# Shaping a nanobody against a Deinococcus DUF3052 protein

The target is a DUF3052 domain-containing protein from Deinococcus, or possibly one domain of it. Its site is a largely hydrophobic stretch of strands, bordered by loops bearing charged residues.

Target sequence: MHLKPELRIQVFGEPQPTPEEHITGNTTADPDAVVAHAHNQQELEALLPDLRGAIKKNTLIWLLYPKGNKAFHRDTIHTFMRTQGLQGTSMISVDKIWSAMRFKMLD

Starting nanobody: EVQLVESGGGLVQAGGSLGLSCSASGLVFFIFDMGWYRQAPGKQREFVARIDPDGNTNYADTVKGRFTISRDNAKNTVYLQMNSLKPEDTAVYYCSSSLDGYPEYWGQGTLVTVSS

Predicted starting complex, target first:
């Protein structure tokens, strides 16, 4: 009999996902996934140091961003995150308000 | 607490159609792969279909062309449309969610009976 490890999902920014049961133990430990919310470029830049401290090579990385912001959207986010060593790998619609982009670490 | 709740099971005649749904709560739904498995009496649970966050799908060979998996991230729901049903499709159908391709959470199951 093998016990499964609990999934650890660390959330950044607002709004935050409600279910805290996805996060077990210390939130500064190596999470299986990070999920970040940013309404604009300034918020994205503010969360990056903490996000970088949480991720490793295999960590799943998702950023939610609002639909309809002409100054902060898929292309601007992808271009900026690439300068930060993060390559966009997919983009999806979450709901009427939010889109999400998945990233992987370059190198 | 994560909950996956299946619905839509029932009795249907061979050649018929049936739609299953699975409502998820207590998880960040959109980052998970969602899937369906089934277990017939006396048999091991087997893979039926999977859909990833991007909408890419995979099916067991035995259901390709007849079953369609889909998801609605805004409703935290995954669906299985089953067409051209056969008696050998009779099973308890389970919804699953996984991160990194391994199932992590399971529903309680919904029974599908296909009569000839």
């Amino acid at each position: 009999m093998h016990l499964k490890p609990e999934l650890r999902i660390q959330v950044f920014g607002e709004p935050q996902p409600t279910p805290e049961e996805h996060i077990t133990g210390n939130t500064t430990a190596d999470p299986d996934a990070v999920v970040a919310h940013a309404h604009n470029q300034q918020e994205l830049e503010a969360l990056l140091p903490d996000l970088r401290g949480a991720i490793k090579k295999n960590t799943l990385i998702w950023l939610l961003y609002p639909k309809g912001n002409k100054a902060f959207h898929r292309d601007t986010i992808h271009t900026f995150m690439r300068t930060q060593g993060l390559q966009g790998t997919s983009m999806i619609s979450v709901d009427k308000i939010w889109s999400a982009m998945r990233f992987k670490m370059l190198d | 607490e994560v909950q996956l709740v299946e619905s839509g099971g029932g009795l249907v005649q061979a050649g018929g159609s049936l739609g299953l749904s699975c409502s998820a709560s207590g998880l960040v739904f959109f980052i998970f792969d969602m899937g369906w498995y089934r277990q017939a009496p006396g048999k091991q649970r087997e893979f039926v279909a999977r859909i990833d966050p991007d909408g890419n799908t995979n099916y067991a060979d035995t259901v390709k062309g007849r079953f369609t998996i889909s998801r609605d991230n805004a409703k935290n729901t995954v669906y299985l449309q089953m067409n051209s049903l056969k008696p050998e499709d009779t099973a308890v159908y389970y919804c699953s969610s996984s991160l990194d391709g391994y199932p992590e959470y399971w529903g309680q199951g919904t029974l599908v009976t296909v009569s000839s």

Numbering runs sequentially along each chain, without an antibody scheme. Every change is made to the binder, and each candidate builds on the template, the best design so far. All structures and binding outcomes here are computed, and none has been measured.

1. V28I enlarges a CDR1 valine that grazes target H22 and V35. True or false: predicted binding weakens? False, it strengthens, and this candidate becomes the template. Isoleucine rests against both residues, its extra carbon probably filling a small gap.

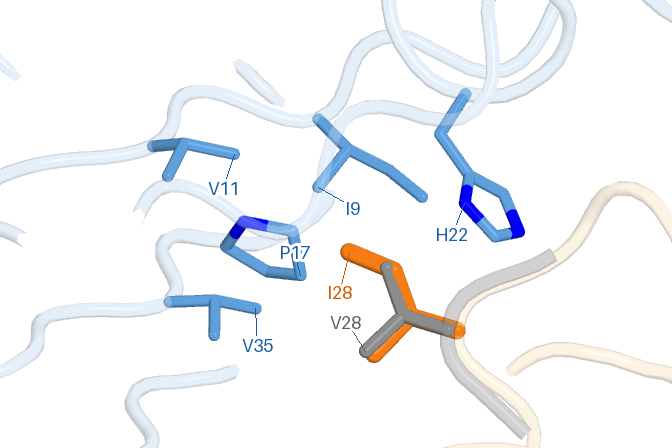
V28I, with the old side chain gray, the new one orange, and target residues including H22 and V35 blue. These views use one predicted model apiece and draw its polar contacts as dashes; the discussion ignores those that don't recur across predictions.

2. D100Q neutralizes a CDR3 aspartate that lies against target L60 and forms a salt bridge with target R102. Is predicted binding up, down or flat? Up, and the change stays. Glutamine only brushes target N58 and L60, while binder L99 gains contact with target D32. Perhaps burying the charge costs more than the bridge repays.

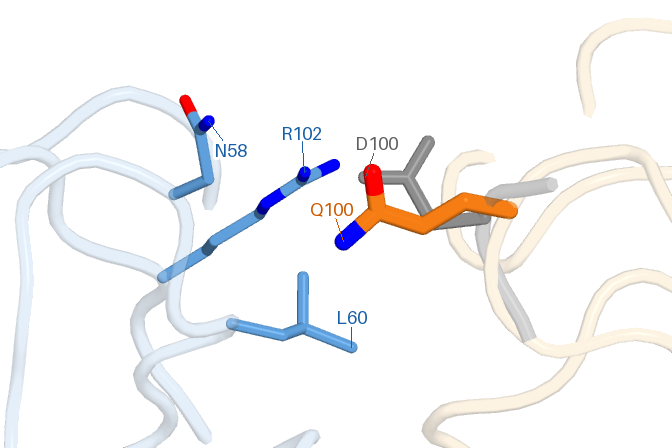
D100Q beside target N58, L60 and R102.

3. P53V replaces a CDR2 proline resting on target W62, and P103W a CDR3 proline skimming target K4. Is modelled binding better or worse than the template's? Better, so both carry forward. Valine keeps the W62 contact, and tryptophan covers target L7 and D32. Binder I28 gains target I9, while binder I31, F32 and L99 lose target V35, I9 and D32 respectively. Added hydrophobic surface may help, but neither change is tested alone.

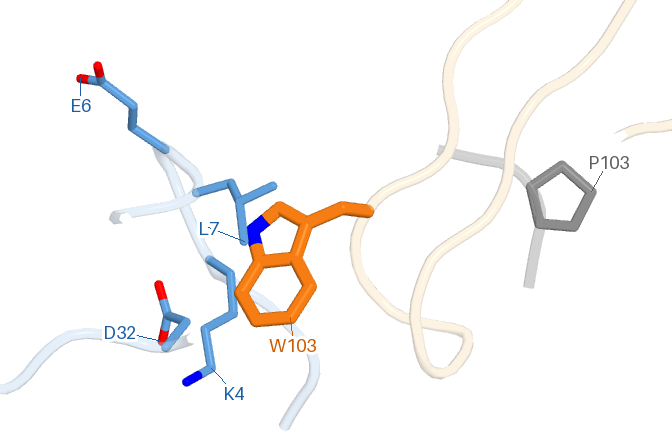
P103W near target L7 and D32, with the old binder laid onto the new pose.

4. E104S removes a CDR3 glutamate with no lasting target contact. True or false: the modelled binder is weaker? True, and the template stands. Serine just reaches target M1, and the contacts do not explain the loss.

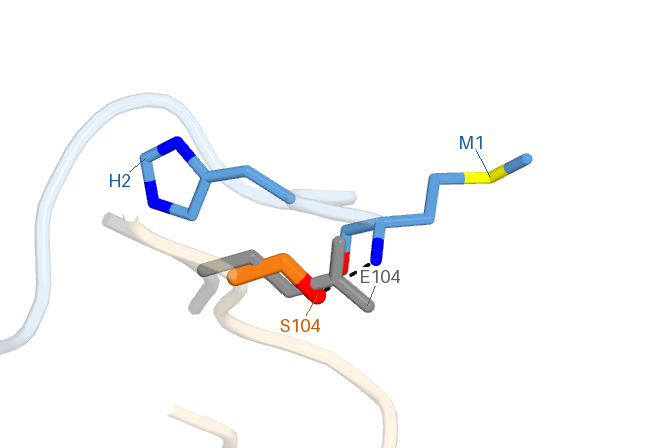
E104S with target M1 and H2.

5. F32Y adds a hydroxyl to a CDR1 ring on target L7, and W103G strips away the ring on target L7 and D32. Up, down or flat for expected binding? Down, so the template holds. Tyrosine keeps the L7 contact, which glycine hardly makes. Binder Q100 and Y102 gain target L60 and L7 respectively, while binder I28 loses target I9. Lost tryptophan packing is a plausible but unisolated cause.

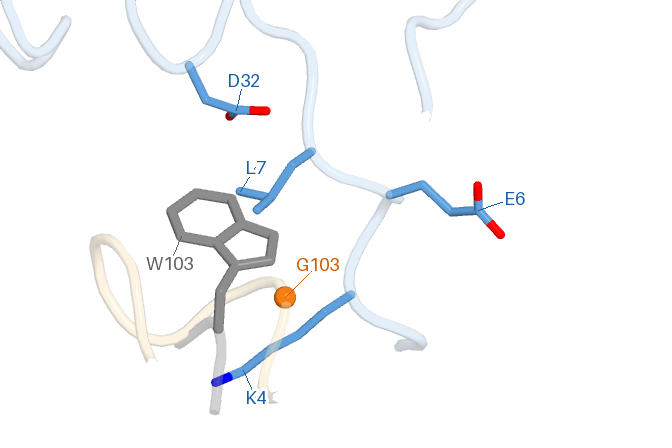
W103G beside target L7 and D32.

6. F30Y alters the CDR1 ring nestled among target W62, L64, I92, V94 and A100, while L99A trims a CDR3 leucine on target L7 and L60. Better or worse in the prediction? Far worse, and both are dropped. Tyrosine loses target W62 and A100, and alanine scarcely reaches target L60. Thinner packing at either spot could be responsible.

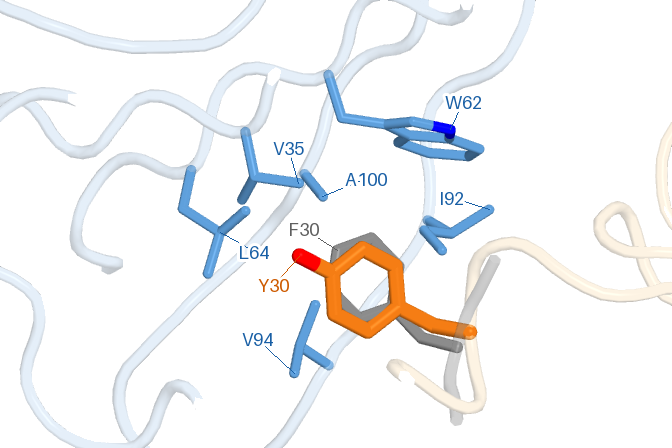
F30Y among target W62, L64, I92, V94 and A100.

7. L27R replaces a CDR1 leucine brushing target E20 and E21, and V53K the valine on target W62. True or false: predicted binding weakens? True, by a wide margin, and the candidate is set aside without a reliable placement. Arginine might seem suited to the glutamates, but lysine may bring an unpaired charge onto a hydrophobic surface.

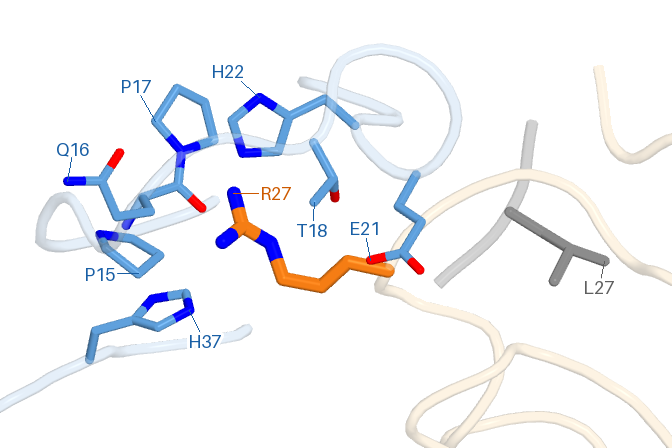
L27R near target E21 and H22, overlaid on the earlier design's pose.

8. I28P changes the isoleucine on target I9 and V35, and L99K the leucine on target L7 and L60. Does computed binding rise, fall or hold? It falls steeply, and neither stays. No dependable complex emerges. Proline could distort CDR1, and lysine likely suits the target's leucines poorly.

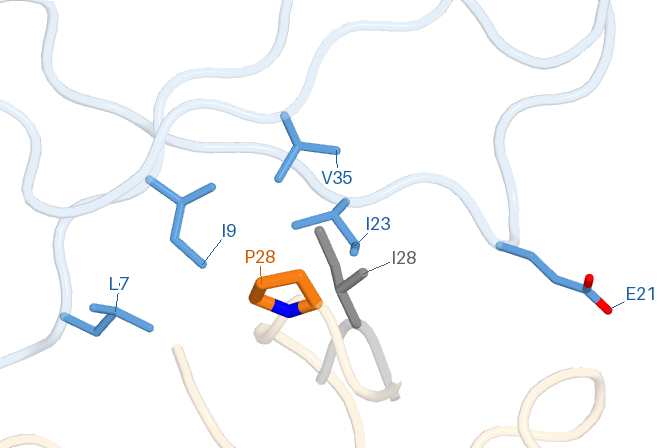
I28P with target I9, I23 and V35.

9. F30N replaces the ring in the target's cluster around W62 and I92, and D54Y a CDR2 aspartate hydrogen-bonded to target S90. Is this candidate expected to bind better or worse? Much worse, and it is discarded. Its position is uncertain, but a small polar asparagine probably cannot fill the ring's space, and tyrosine may forfeit the hydrogen bond.

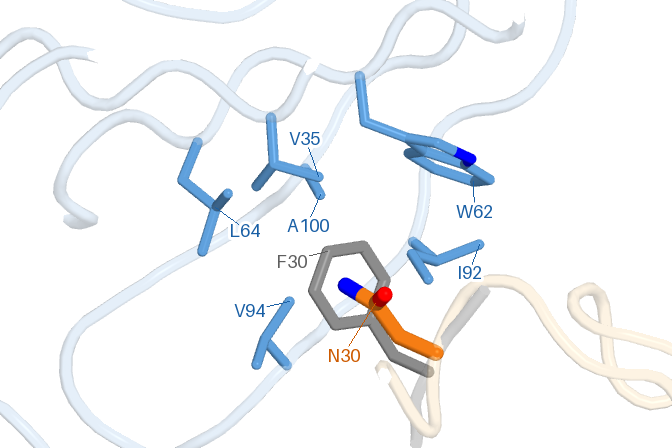
F30N among target W62, L64 and I92, overlaid on the earlier design's pose.

10. L27I reshapes the leucine grazing target E20 and E21, while L99R replaces the one against target L7 and L60. True or false: modelled affinity drops? True, sharply, so the template remains. The binder finds no convincing seat. As in candidate 8, a charge facing the target's leucines is suspect, though never tried alone.

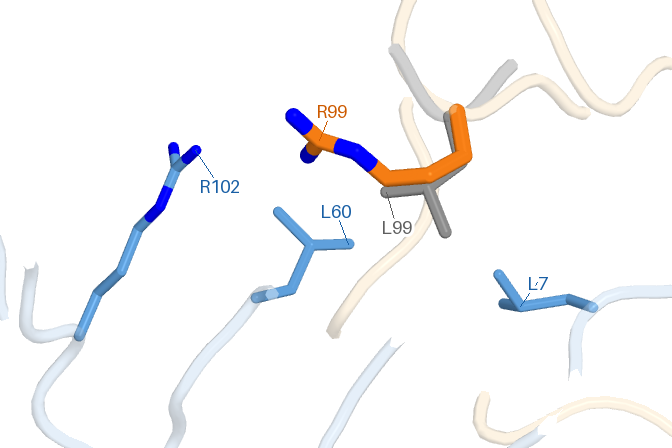
L99R beside target L7, L60 and R102.

11. L27F enlarges that same leucine near target E20 and E21, and D54G deletes the side chain bonded to target S90. Is predicted binding up, down or flat? Far down, and neither is kept. Phenylalanine finds no stable partner, and glycine merely skims target I92. The missing hydrogen bond may contribute.

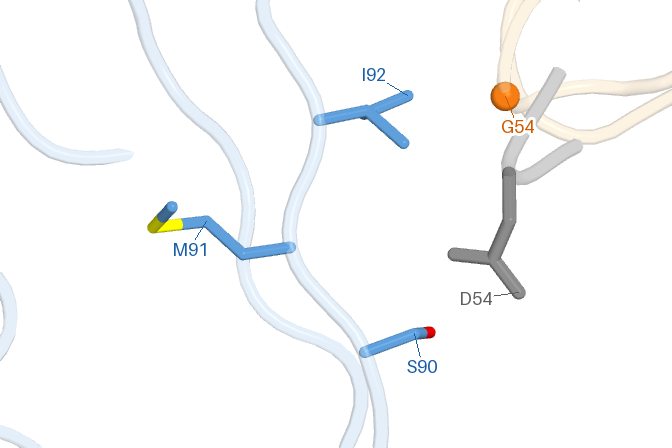
D54G with target S90, M91 and I92.

12. D54L alone swaps the partner of target S90 for a nonpolar residue of similar shape. Is computed binding better or worse? Worse, so aspartate stays. Leucine makes only glancing contact with target S90, I92 and R102, which suggests that this spot rewards a hydrogen bond over added hydrophobicity.

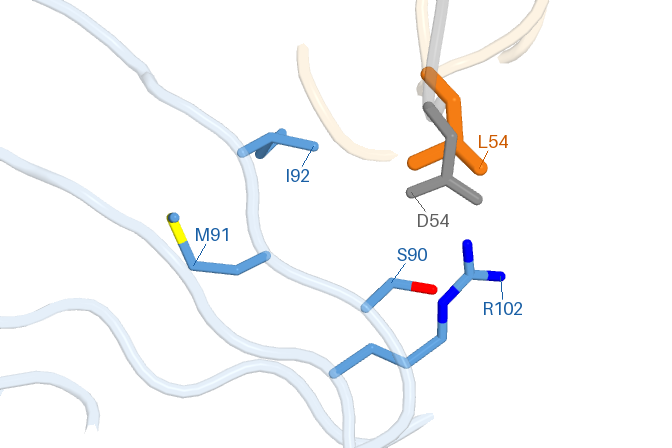
D54L near target S90, I92 and R102.

13. Y102L replaces a CDR3 tyrosine lightly touching target K4. True or false: the candidate is predicted to bind more weakly? False; binding barely shifts, and the template is unchanged. Leucine settles on target H2, apparently trading one peripheral contact for another.

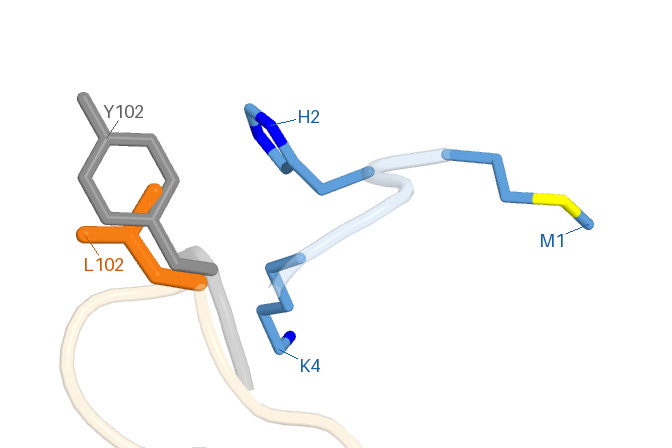
Y102L beside target M1, H2 and K4.

14. L27M and Y105S alter residues that graze the target, the first at E20 and E21, the second, in CDR3, at L7. Alongside them, I31V shortens a CDR1 isoleucine on target L60 and W62, and D54S replaces the partner of target S90. Up, down or flat for modelled binding? Down heavily, and all are dropped. With no trustworthy structure, accumulated losses of packing and hydrogen bonding are only a guess.

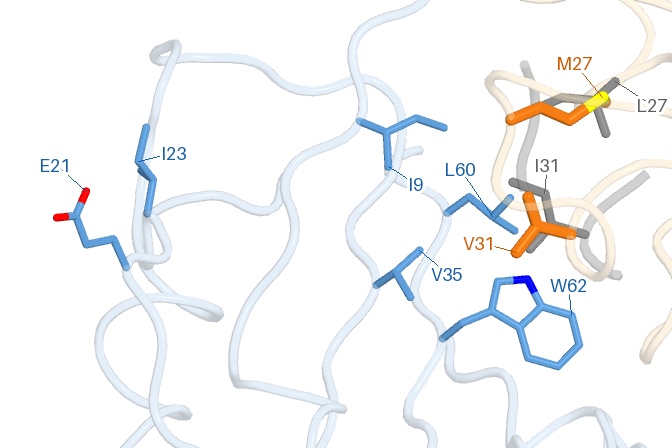
I31V and L27M with target E21, V35, L60 and W62.

15. G26D adds an acid where CDR1 skims target E20 and I23, and F30L replaces the ring amid target W62, L64, I92, V94 and A100. Better or worse for expected binding? Far worse, so the template stands. The binder cannot be placed with confidence. Aspartate may repel target E20, or leucine may underfill the cluster.

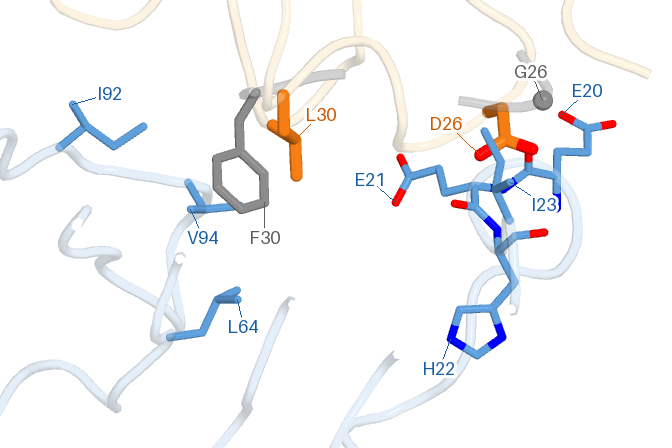
F30L and G26D near target E20, I23, L64 and I92, overlaid on the earlier design's pose.

16. F32Y and W103G again alter the rings on target L7, the tryptophan also touching target D32. They come with S98D, at a CDR3 serine lacking steady contact, and Y102K, at the tyrosine brushing target K4. True or false: predicted binding weakens? False, it strengthens, and all four enter the template. Lysine lies against target D32 and L60 and hydrogen-bonds to the backbone of target N58. Binder Y32 holds target L7, G103 grazes it, and D98 has no regular partner. Binder I28 trades target I9 for I23, while binder I31 and Q100 gain target V35 and L60 respectively. Comparison with candidate 5 credits S98D and Y102K jointly, with lysine's contacts the likelier explanation.

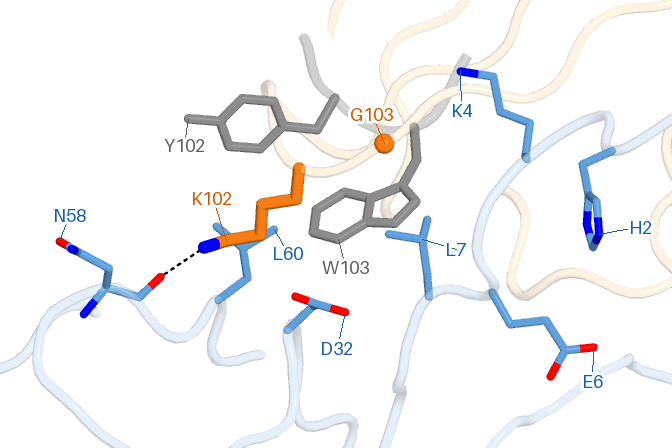
Y102K and W103G beside target L7, D32, N58 and L60.

17. I31L moves a branch on the side chain resting against target V35 and W62. Does computed binding go up, go down or stay flat? Down, so isoleucine remains. Leucine keeps both contacts and adds target I9, and binder E1 gains a backbone hydrogen bond to target E20. However, binder I28 loses target I23 and V35, suggesting that leucine displaces its neighbor.

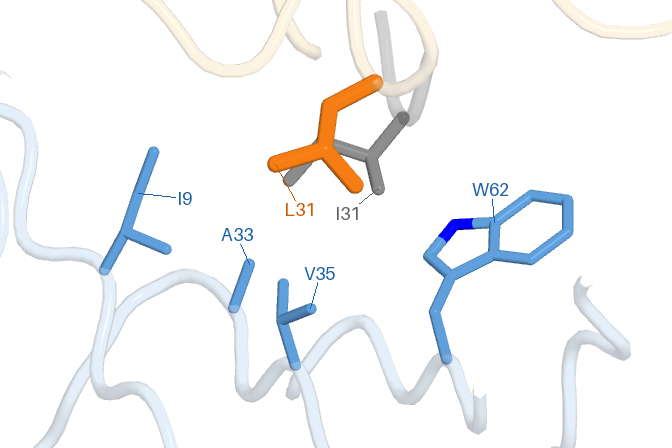
I31L among target I9, V35 and W62.

18. F30K and Y32R put charges in place of rings on the target's W62 cluster and L7 respectively. V53F enlarges the valine on target W62, and K102R replaces the lysine meeting target D32, N58 and L60. Is predicted binding better or worse? Much worse, and none is retained. No reliable arrangement emerges. Charge in the hydrophobic cluster is a likely culprit, though any of the four could contribute.

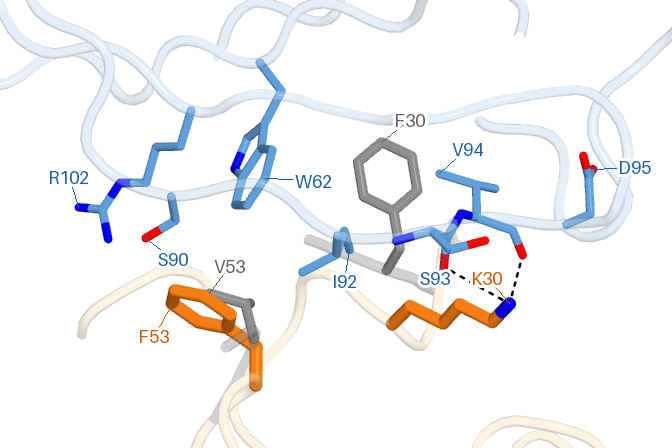
F30K and V53F with target W62, I92 and V94.

19. I28E puts an acid in place of the isoleucine on target I23 and V35. True or false: modelled binding weakens? True, greatly, and the template stays. The binder's placement is unresolved, but this nonpolar patch probably cannot compensate a buried charge, consistent with its preference for isoleucine over valine.

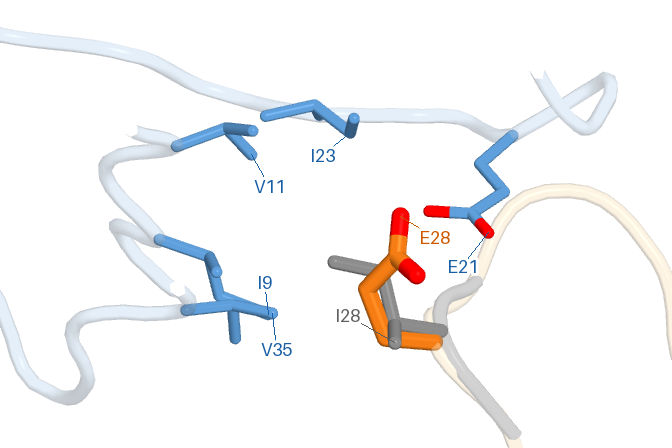
I28E near target E21, I23 and V35, overlaid on the earlier design's pose.

The best design is candidate 16, carrying V28I, F32Y, P53V, S98D, D100Q, Y102K and P103G relative to the start. Its interface is confidently modelled, and its predicted binding is far better than the starting nanobody's.

Final sequence: EVQLVESGGGLVQAGGSLGLSCSASGLIFFIYDMGWYRQAPGKQREFVARIDVDGNTNYADTVKGRFTISRDNAKNTVYLQMNSLKPEDTAVYYCSSDLQGKGEYWGQGTLVTVSS

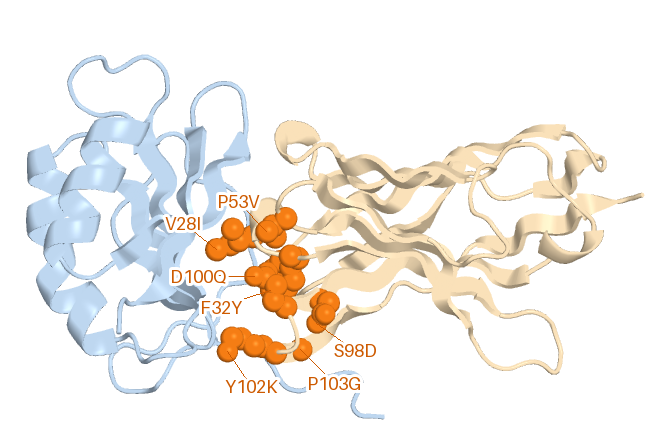
The final complex, with the target pale blue, the binder pale orange and side chains that differ from the start as orange spheres.

The predictions favor a closely fitted hydrophobic CDR1: phenylalanine at binder position 30 among target W62, L64, I92, V94 and A100, with isoleucines at binder 28 and 31 over target V35. Around this core, binder V53 meets target W62, an aromatic ring at binder 32 meets target L7, and binder L99 spans target L7 and L60. The evidence for positions 30, 32, 53 and 99 comes only from combined changes.

At the rim, they favor polar binder residues: aspartate at 54 for target S90, neutral glutamine at 100, glutamate at 104, which ends up in a salt bridge with target K4, and probably lysine at 102. Framework N73 and A74 hydrogen-bond to the target's backbone at S93 and V94 in both the starting and final designs. The predictions argue against charge at binder 28, and probably at 30 and 99, against shrinking or rebranching the core side chains, and against giving up the hydrogen bond at 54.